Mutating a minibinder against a bacterial cytochrome c

The starting design is a 63-residue minibinder that lays its second and third helices against a mostly helical patch of a cytochrome c from Gammaproteobacteria.

Target: MKNRFLVYLSLTVLLCAGSVSAEDEPNMIGTMGKMQLFLHKLSLSVEADNPKLADFYAHELEENIEAAKRIDEYHDIPVGQLTEAMLVPSFEAFESALESDDPEQIRSRMGELINACNACHQATDYGFIHIQPSESNPYMQSFEPKGD

Starting design: MSELIKEIEELFEELAKLYGPAALEVFKRMFSEAINLGPDDEQLEKFYDALKVLIKYKEKKNR

Co-folded model of the target and the binder:
């Protein structure tokens, strides 16, 4: 009885100590890097008027927004809470604009999505990180619609 | 709906004190866009919560 209790307590402590940062919380820098990658490709897809590709990269961006929601804190910043409150609404509005197939609304909502990224950076003393639209295609990838 | 809009507008006075005019203009633009879309109570509640989180963060930073 004592030995099973001691083994149970030791196993519980080891599991709690070992699991906090590796399994349940995404890496902050990696998550922001992926969000930037897919935001850039999404923007290029929108500029090329490629709705199929834009939908694909909107989904990839969404996956990383969901990952950011799982980040509790980074240097005392409540990242997940701010992502849920500040970024998710603008992303949902952008997705709705994609469904409307209205190029002016899609472009407007892309601008507001970028503004939401910057609002969080400015509000948390990371305003020196500024996200902006890019015309450049640095990828070995065409963004123009393919196939007839 | 109008009650929540008034509460959000009241928070802008506090945000102006904490964040200054440039950041406040970004928040106001986000709010204006939400209104123009035909406001959903859920979206406005999320926006209200965002402003409260930012106020709390800045107050904690100033301690």

Target residues named here are all numbered above 63, so lower numbers belong to the binder. In the middle of the interface, the binder's Phe27, Met30 and Leu54 cover the target's Leu82, Met86, Ala116, Ala119 and Ala123. At the edges, Glu33, Lys46 and Lys58 pair with the target's Arg109, Glu92 and Asp125, respectively. All structures and binding effects below are computed; nothing is measured.

The first candidate is E33G/V53H/K61N. Glu33 pairs with Arg109 but sits near the like-charged Glu112, Val53 rests on Gln81 and Leu82, and Lys61 grazes Asp125. The prediction is that these mutations leave binding about unchanged. Gly33 loses contact, His53 hydrogen-bonds to Gln81, and Asn61 brushes Asp76. Gains and losses may cancel, and the starting design stays.

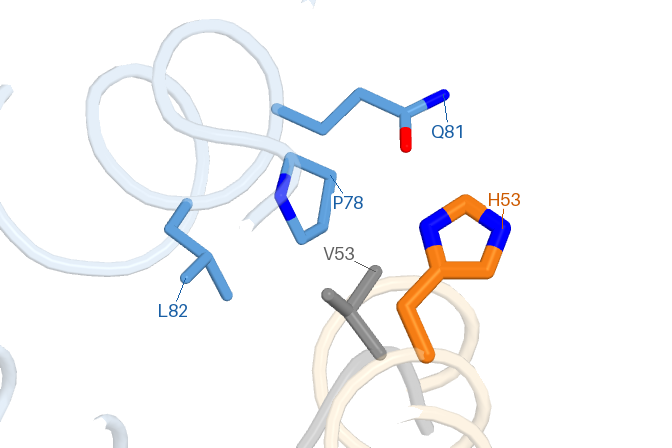
V53H beside the target's Pro78, Gln81 and Leu82, with the old side chain gray, the new one orange and target residues blue. Each close-up shows one of several predicted models, with close polar atoms joined by dashes; the text goes by what most predictions agree on, which may be fewer bonds.

E33D/K61R revisits Glu33, by Arg109 and Glu112, and Lys61, near Asp125. Predicted engagement of the target intensifies greatly. The shorter Asp33 keeps the Arg109 salt bridge, hydrogen-bonds to Ser90 and escapes Glu112, while Arg61 pairs with Asp125. Better charge matching at either end could explain it. This becomes the best design so far.

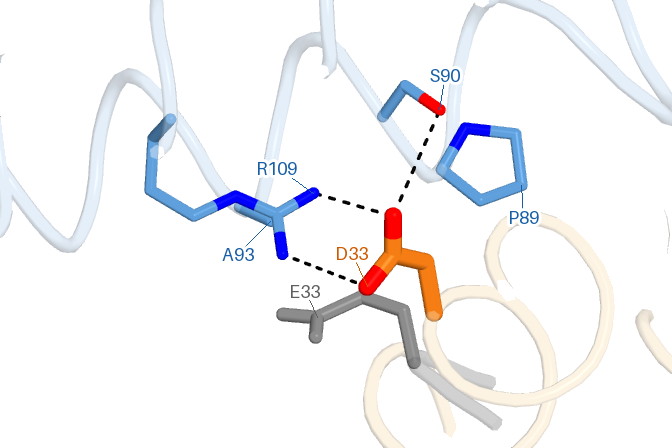
E33D with the target's Pro89, Ser90, Ala93 and Arg109.

Y19D/V26R replaces Tyr19, which lies on Ala123 and hydrogen-bonds to its backbone, and Val26, which touches Asn115 and Ala119. The modelled interaction suffers badly. Arg26 reaches Gln122, but Asp19 gives up Ala123 and brings negative charge near Asp125, a plausible source of repulsion.

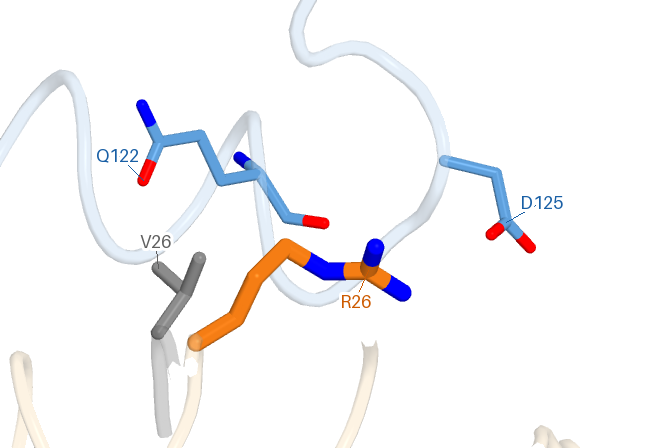
V26R with the target's Gln122 and Asp125.

Y19D/A50G/K58R changes Tyr19 on Ala123, Ala50 on Met86, and Lys58, the partner of Asp125. This interface is predicted to bind worse. The binder shifts, Asp19 has no lasting contact, and Gly50 only skims the target, although Arg58 keeps the salt bridge. Lost packing, and glycine's tendency to loosen helices, may be responsible.

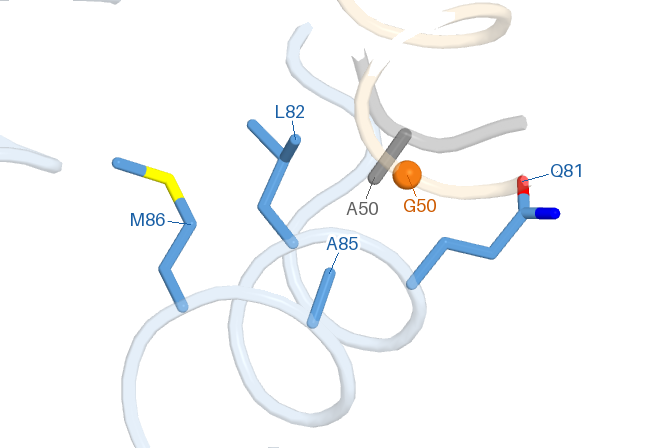
A50G with the target's Gln81, Leu82, Ala85 and Met86.

In V26R/L37E, the outgoing valine touches Asn115 and Ala119, and the leucine lies on Pro89 and Glu92. The computed verdict is strongly detrimental. Arg26 hydrogen-bonds to Gln122 and Glu37 pairs with Arg109, but Asp33 loses Pro89 and Ser90. The new polar contacts apparently cannot replace the nonpolar cover over Pro89.

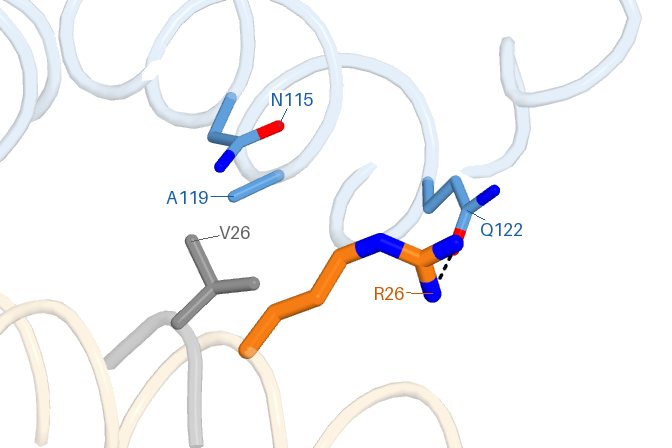
V26R with the target's Asn115, Ala119 and Gln122.

M30I/D33F/L37R alters Met30, which spans Met86, Ala116 and Ala119, Asp33, bonded to Ser90 and Arg109, and Leu37 on Pro89 and Glu92. The variant is modelled as a badly compromised binder. Phe33 packs broadly and Arg37 pairs with Glu92, but Ile30 misses Ala116 and Phe47 leaves Met86. Added bulk at the edge may disturb the central fit.

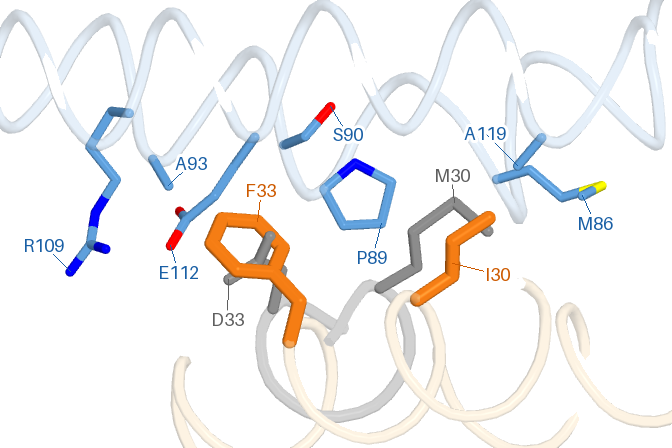
D33F and M30I with the target's Met86, Pro89, Arg109, Glu112 and Ala119.

F47H/L54Y changes Phe47, on Met86, and Leu54, on Leu82, Met86 and Ala123. The expectation is that it weakens binding sharply. No reliable bound arrangement emerges, so contacts cannot explain the result. Both mutations bring polar groups to a greasy patch, which may be the trouble.

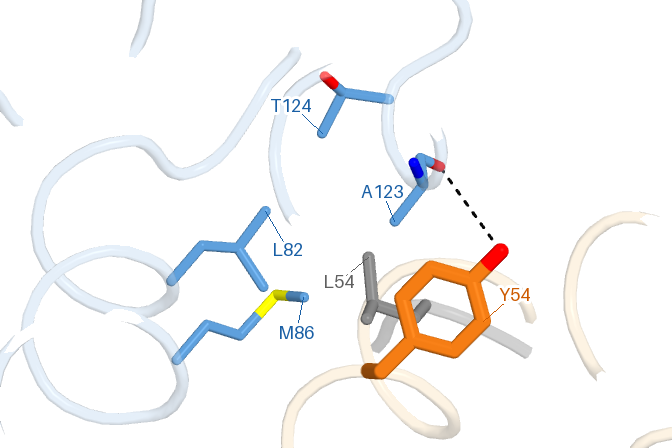
L54Y with the target's Leu82, Met86, Ala123 and Thr124.

Y19F/K58R/R61Y swaps Tyr19, hydrogen-bonded to Ala123, and Lys58 and Arg61, both paired with Asp125. Predicted engagement wanes steeply. Phe19 still packs but has no hydroxyl to bond with, Tyr61 only grazes His75 and Asp76, and Tyr57 loses its bond to Asp125. Arg58 keeps its salt bridge, so I suspect the other two mutations.

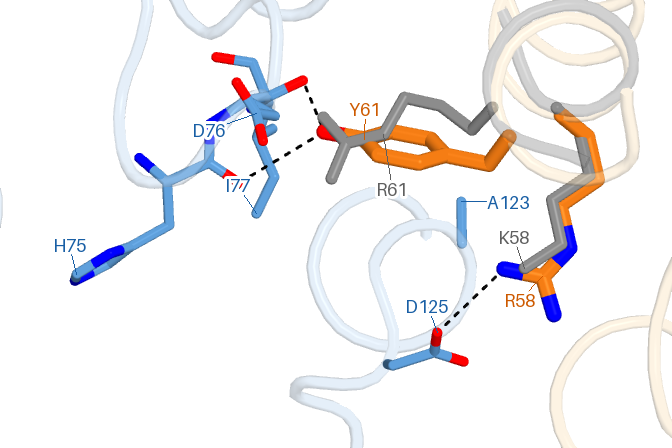
R61Y and K58R with the target's His75, Asp76 and Asp125.

V26R/D33V/V53L replaces Val26 on Asn115 and Ala119, Asp33 by Pro89, Ser90 and Arg109, and Val53 on Pro78. The modelled interaction benefits greatly. Arg26 hydrogen-bonds to Asn115 and Gln122, Val33 rests against Glu112, and Leu53 extends to Gln81. Arg29 also gains a bond to Asn115. Since V26R appeared in two poor candidates, its effect probably depends on the accompanying mutations. All three carry forward in the new best design so far.

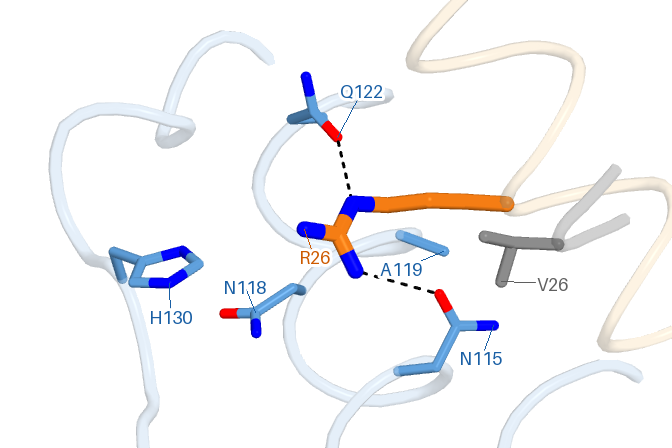
V26R with the target's Asn115, Asn118, Ala119 and Gln122.

M30F/Y57P/K58N changes the central Met30, Lys58 at Asp125, and Tyr57, which lies along Asp76 and Ile77 and hydrogen-bonds to Thr124 and Asp125. The interface is predicted to bind far worse, and its placement becomes uncertain. Proline could disrupt the third helix, though the other mutations may contribute.

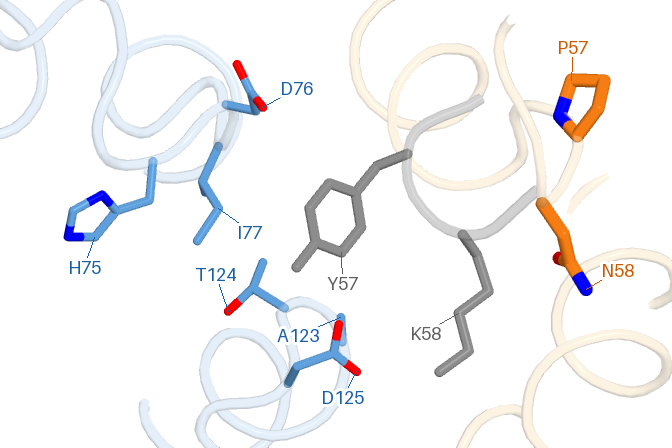
Y57P and K58N, overlaid on the earlier pose, with the target's Asp76, Ile77, Thr124 and Asp125.

In F27Q/R29Q/A34G, the original Phe27 covers Met86 and Ala123, Arg29 bonds to Glu112 and Asn115, and Ala34 touches Pro89. The computed verdict is heavily detrimental. Gln27 finds the Ala119 backbone, but Gln29 hardly reaches Asn115 and Gly34 loses contact. One hydrogen bond seems poor compensation for the lost packing and salt bridge.

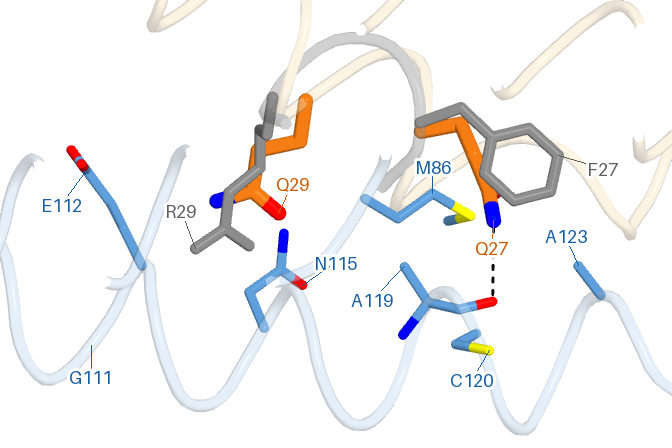
F27Q and R29Q with the target's Met86, Glu112, Asn115, Ala119 and Ala123.

F27L/L54K alters two residues that both touch Met86 and Ala123. The variant is predicted to be a severely compromised binder, with no dependable docking position. Burying lysine's charge in this nonpolar patch would probably be costly, and the smaller Leu27 may leave a gap.

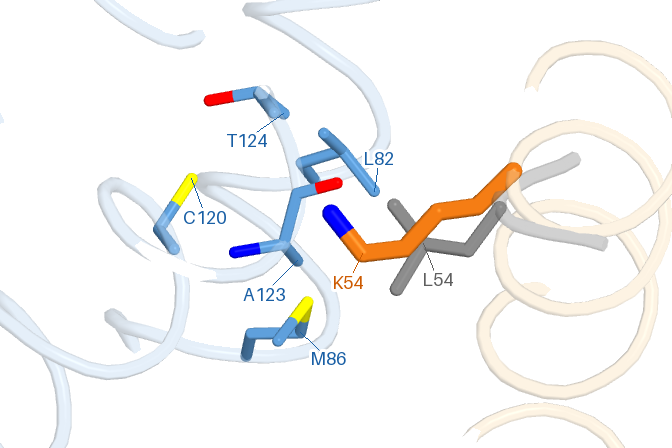
L54K, overlaid on the earlier pose, with the target's Leu82, Met86 and Ala123.

R26K/L54R/Y57N replaces Arg26, bonded to Asn115 and Gln122, Leu54 in the nonpolar center, and Tyr57, which reaches from Asp76 to Asp125. The prediction is that it weakens binding drastically. Again the model cannot place the binder with confidence. A charge at 54 is a recurring suspect, but is not tested alone.

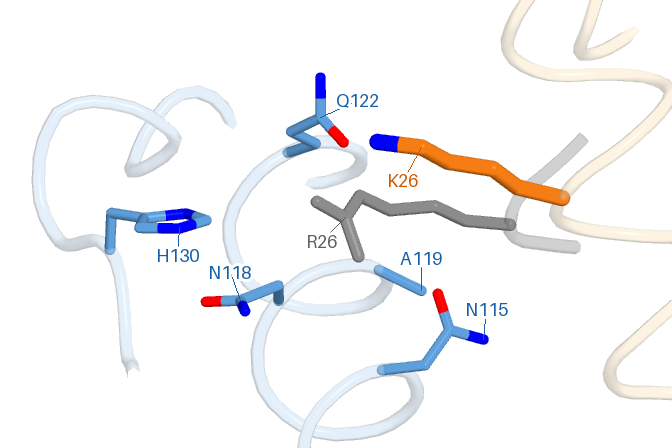
R26K, overlaid on the earlier pose, with the target's Asn115, Asn118 and Gln122.

R26Q/N36E changes the same Arg26, along with Asn36, which just brushes Arg109. Predicted engagement persists essentially unchanged. Gln26 keeps the backbone hydrogen bond and packing at Asn115 but loses Gln122, while Glu36 pairs with Arg109. Either these offset each other or neither matters much, and neither mutation is kept.

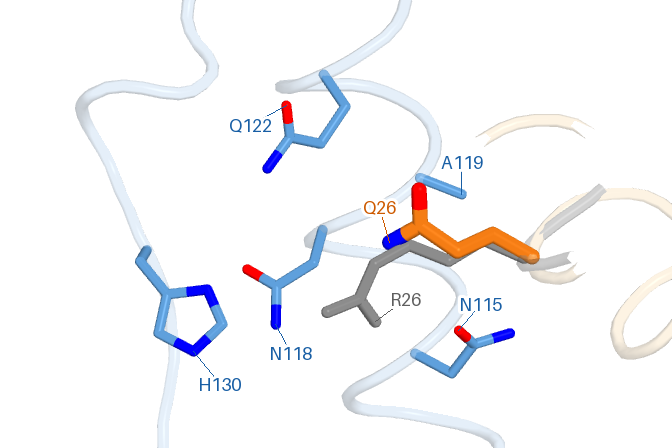
R26Q with the target's Asn115, Asn118, Ala119 and Gln122.

R29Q/Y57N removes Arg29, held by Glu112 and Asn115, and the Tyr57 ring beside Ile77 and Thr124. The modelled interaction suffers. Gln29 has no stable contact, Asn57 bonds to Glu73 and Asp76, and the binder moves, taking Tyr19 off Ala123. The shorter side chains probably cannot span the same surface.

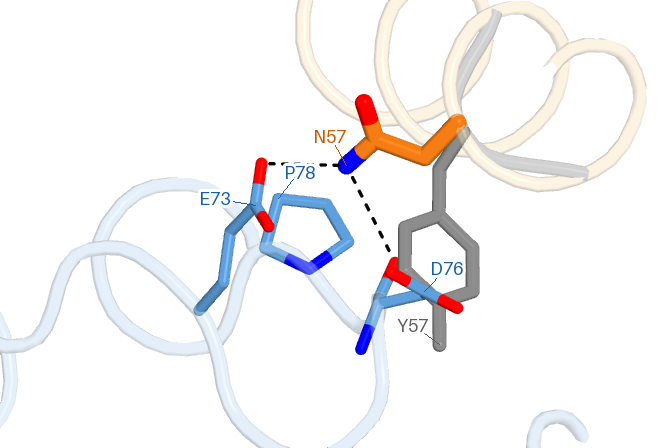
Y57N with the target's Glu73, Asp76 and Pro78.

A23Q/A34I/K58R changes Ala23, scarcely touching Gln122, Ala34 on Pro89, and Lys58 at Asp125. This interface is predicted to bind better. The binder settles into a shifted position, where Gln23 hydrogen-bonds to the Ala123 backbone in place of Tyr19, Ile34 reaches Met86, and Arg58 keeps the salt bridge. The two enlarged alanine positions may fill unused space, though their effects cannot be separated. This is now the best design so far.

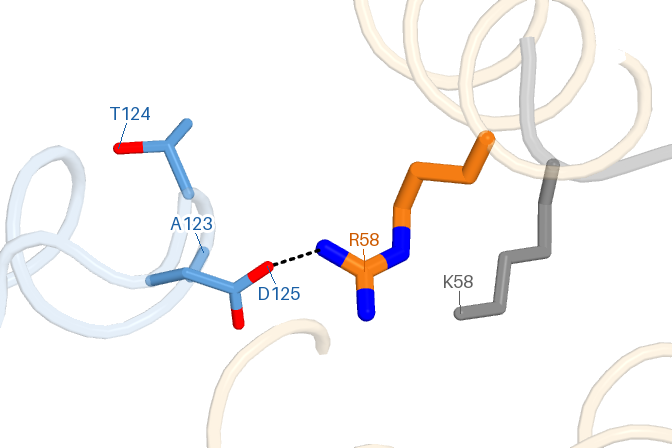
K58R with the target's Ala123, Thr124 and Asp125.

I34W/L37F/L54W puts aromatics in place of Ile34 on Met86, Leu37 on Pro89 and Ser90, and Leu54, now on Pro78 and Thr124. The computed verdict is strongly detrimental. All three rings find contacts, including a hydrogen bond from Trp34 to the Ala85 backbone, while Arg26 and Arg29 lose their holds on Ala123 and Gln122, respectively. Crowding is possible, but the contacts do not clearly explain the drop.

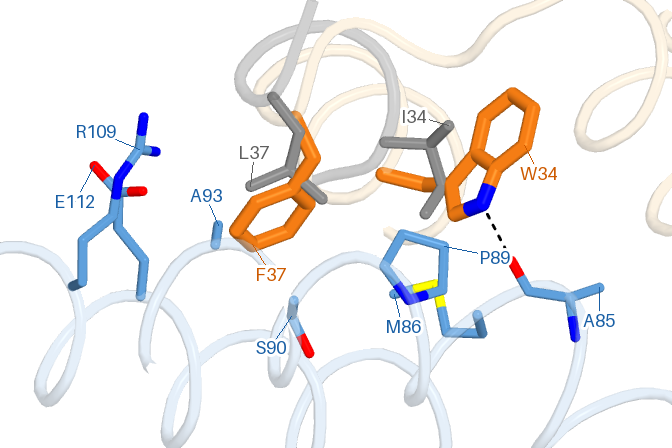
L37F and I34W with the target's Ala85, Met86, Pro89, Ser90 and Ala93.

Y19D/Q43K changes Tyr19, now out of steady contact, and Gln43, which grazes Pro89 and Glu92. The variant is modelled as a binder equivalent to the best design so far, which stays. Asp19 remains clear of the target and Lys43 leans on Pro89. Y19D is presumably tolerated here because the tyrosine no longer holds Ala123.

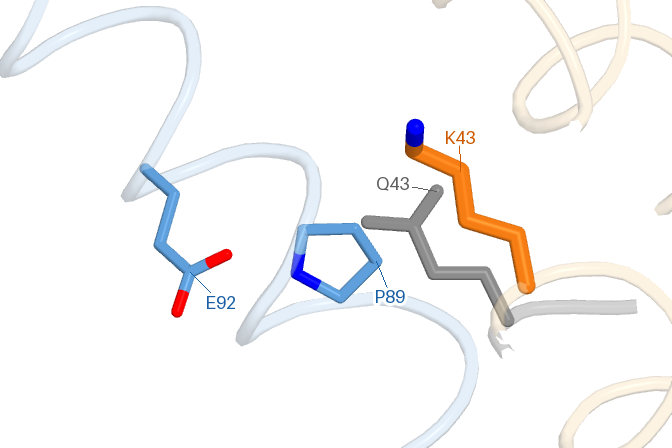
Q43K with the target's Pro89 and Glu92.

Q23T/R26Q/L54Q replaces Gln23, bonded to Ala123, Arg26 on Gln122 and Ala123, and Leu54 on Pro78 and Thr124. The expectation is that it weakens binding greatly. Thr23 loses the hydrogen bond, Gln26 moves to Ala119 and Gln54 to Leu82, and Phe47 leaves Met86. R26Q was tolerated in the earlier pose, so I lean toward the lost bond and the polar residue at 54 as causes.

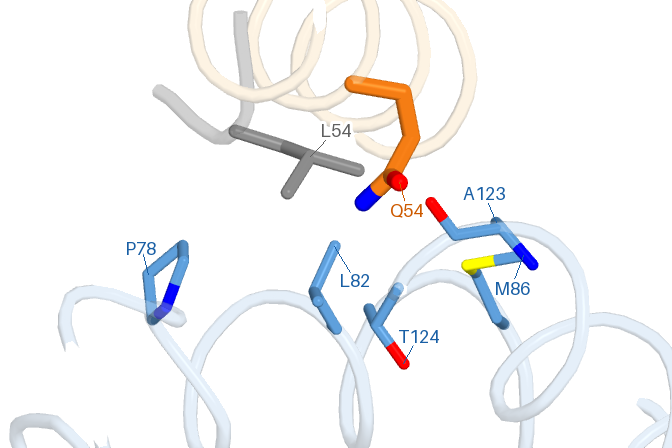
L54Q with the target's Pro78, Leu82, Met86, Ala123 and Thr124.

The overall best design carries A23Q/V26R/E33V/A34I/V53L/K58R/K61R. It is predicted to bind far better than the start, with a confidently modelled interface.

Final design: MSELIKEIEELFEELAKLYGPAQLERFKRMFSVIINLGPDDEQLEKFYDALKLLIKYREKRNR

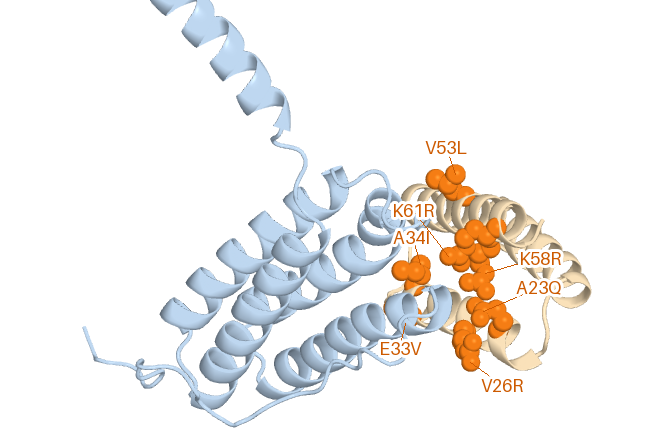
The final complex, with the target pale blue, the binder pale orange and side chains that differ from the start as orange spheres.

The predictions favor a nonpolar center fitted to the target's Met86 and its neighbors Ala116, Ala119 and Ala123, supplied by the binder's Phe27, Met30, Val33, Ile34 and Phe47. Around it, they favor Leu37 on Pro89, Ala50 on Leu82, Leu53 and Leu54 on Pro78, and the Tyr57 ring along the target's Asp76 to Pro78 stretch. At the rim they favor long polar side chains: Gln23 bonding to the Ala123 backbone, Arg26 and Arg29 by Gln122, and positive charges at 46, 58 and 61 facing Glu84 and Asp125.

The predictions argue against charged, polar or aromatic replacements for Leu54, charge or extra bulk at 37, glycine at 34 or 50, and the loss of Phe27, Met30, Arg29 or Tyr57. These mutations always came in combinations, so each warning is an inference. Across the candidates, new salt bridges and hydrogen bonds appear to help only while the nonpolar fit is preserved.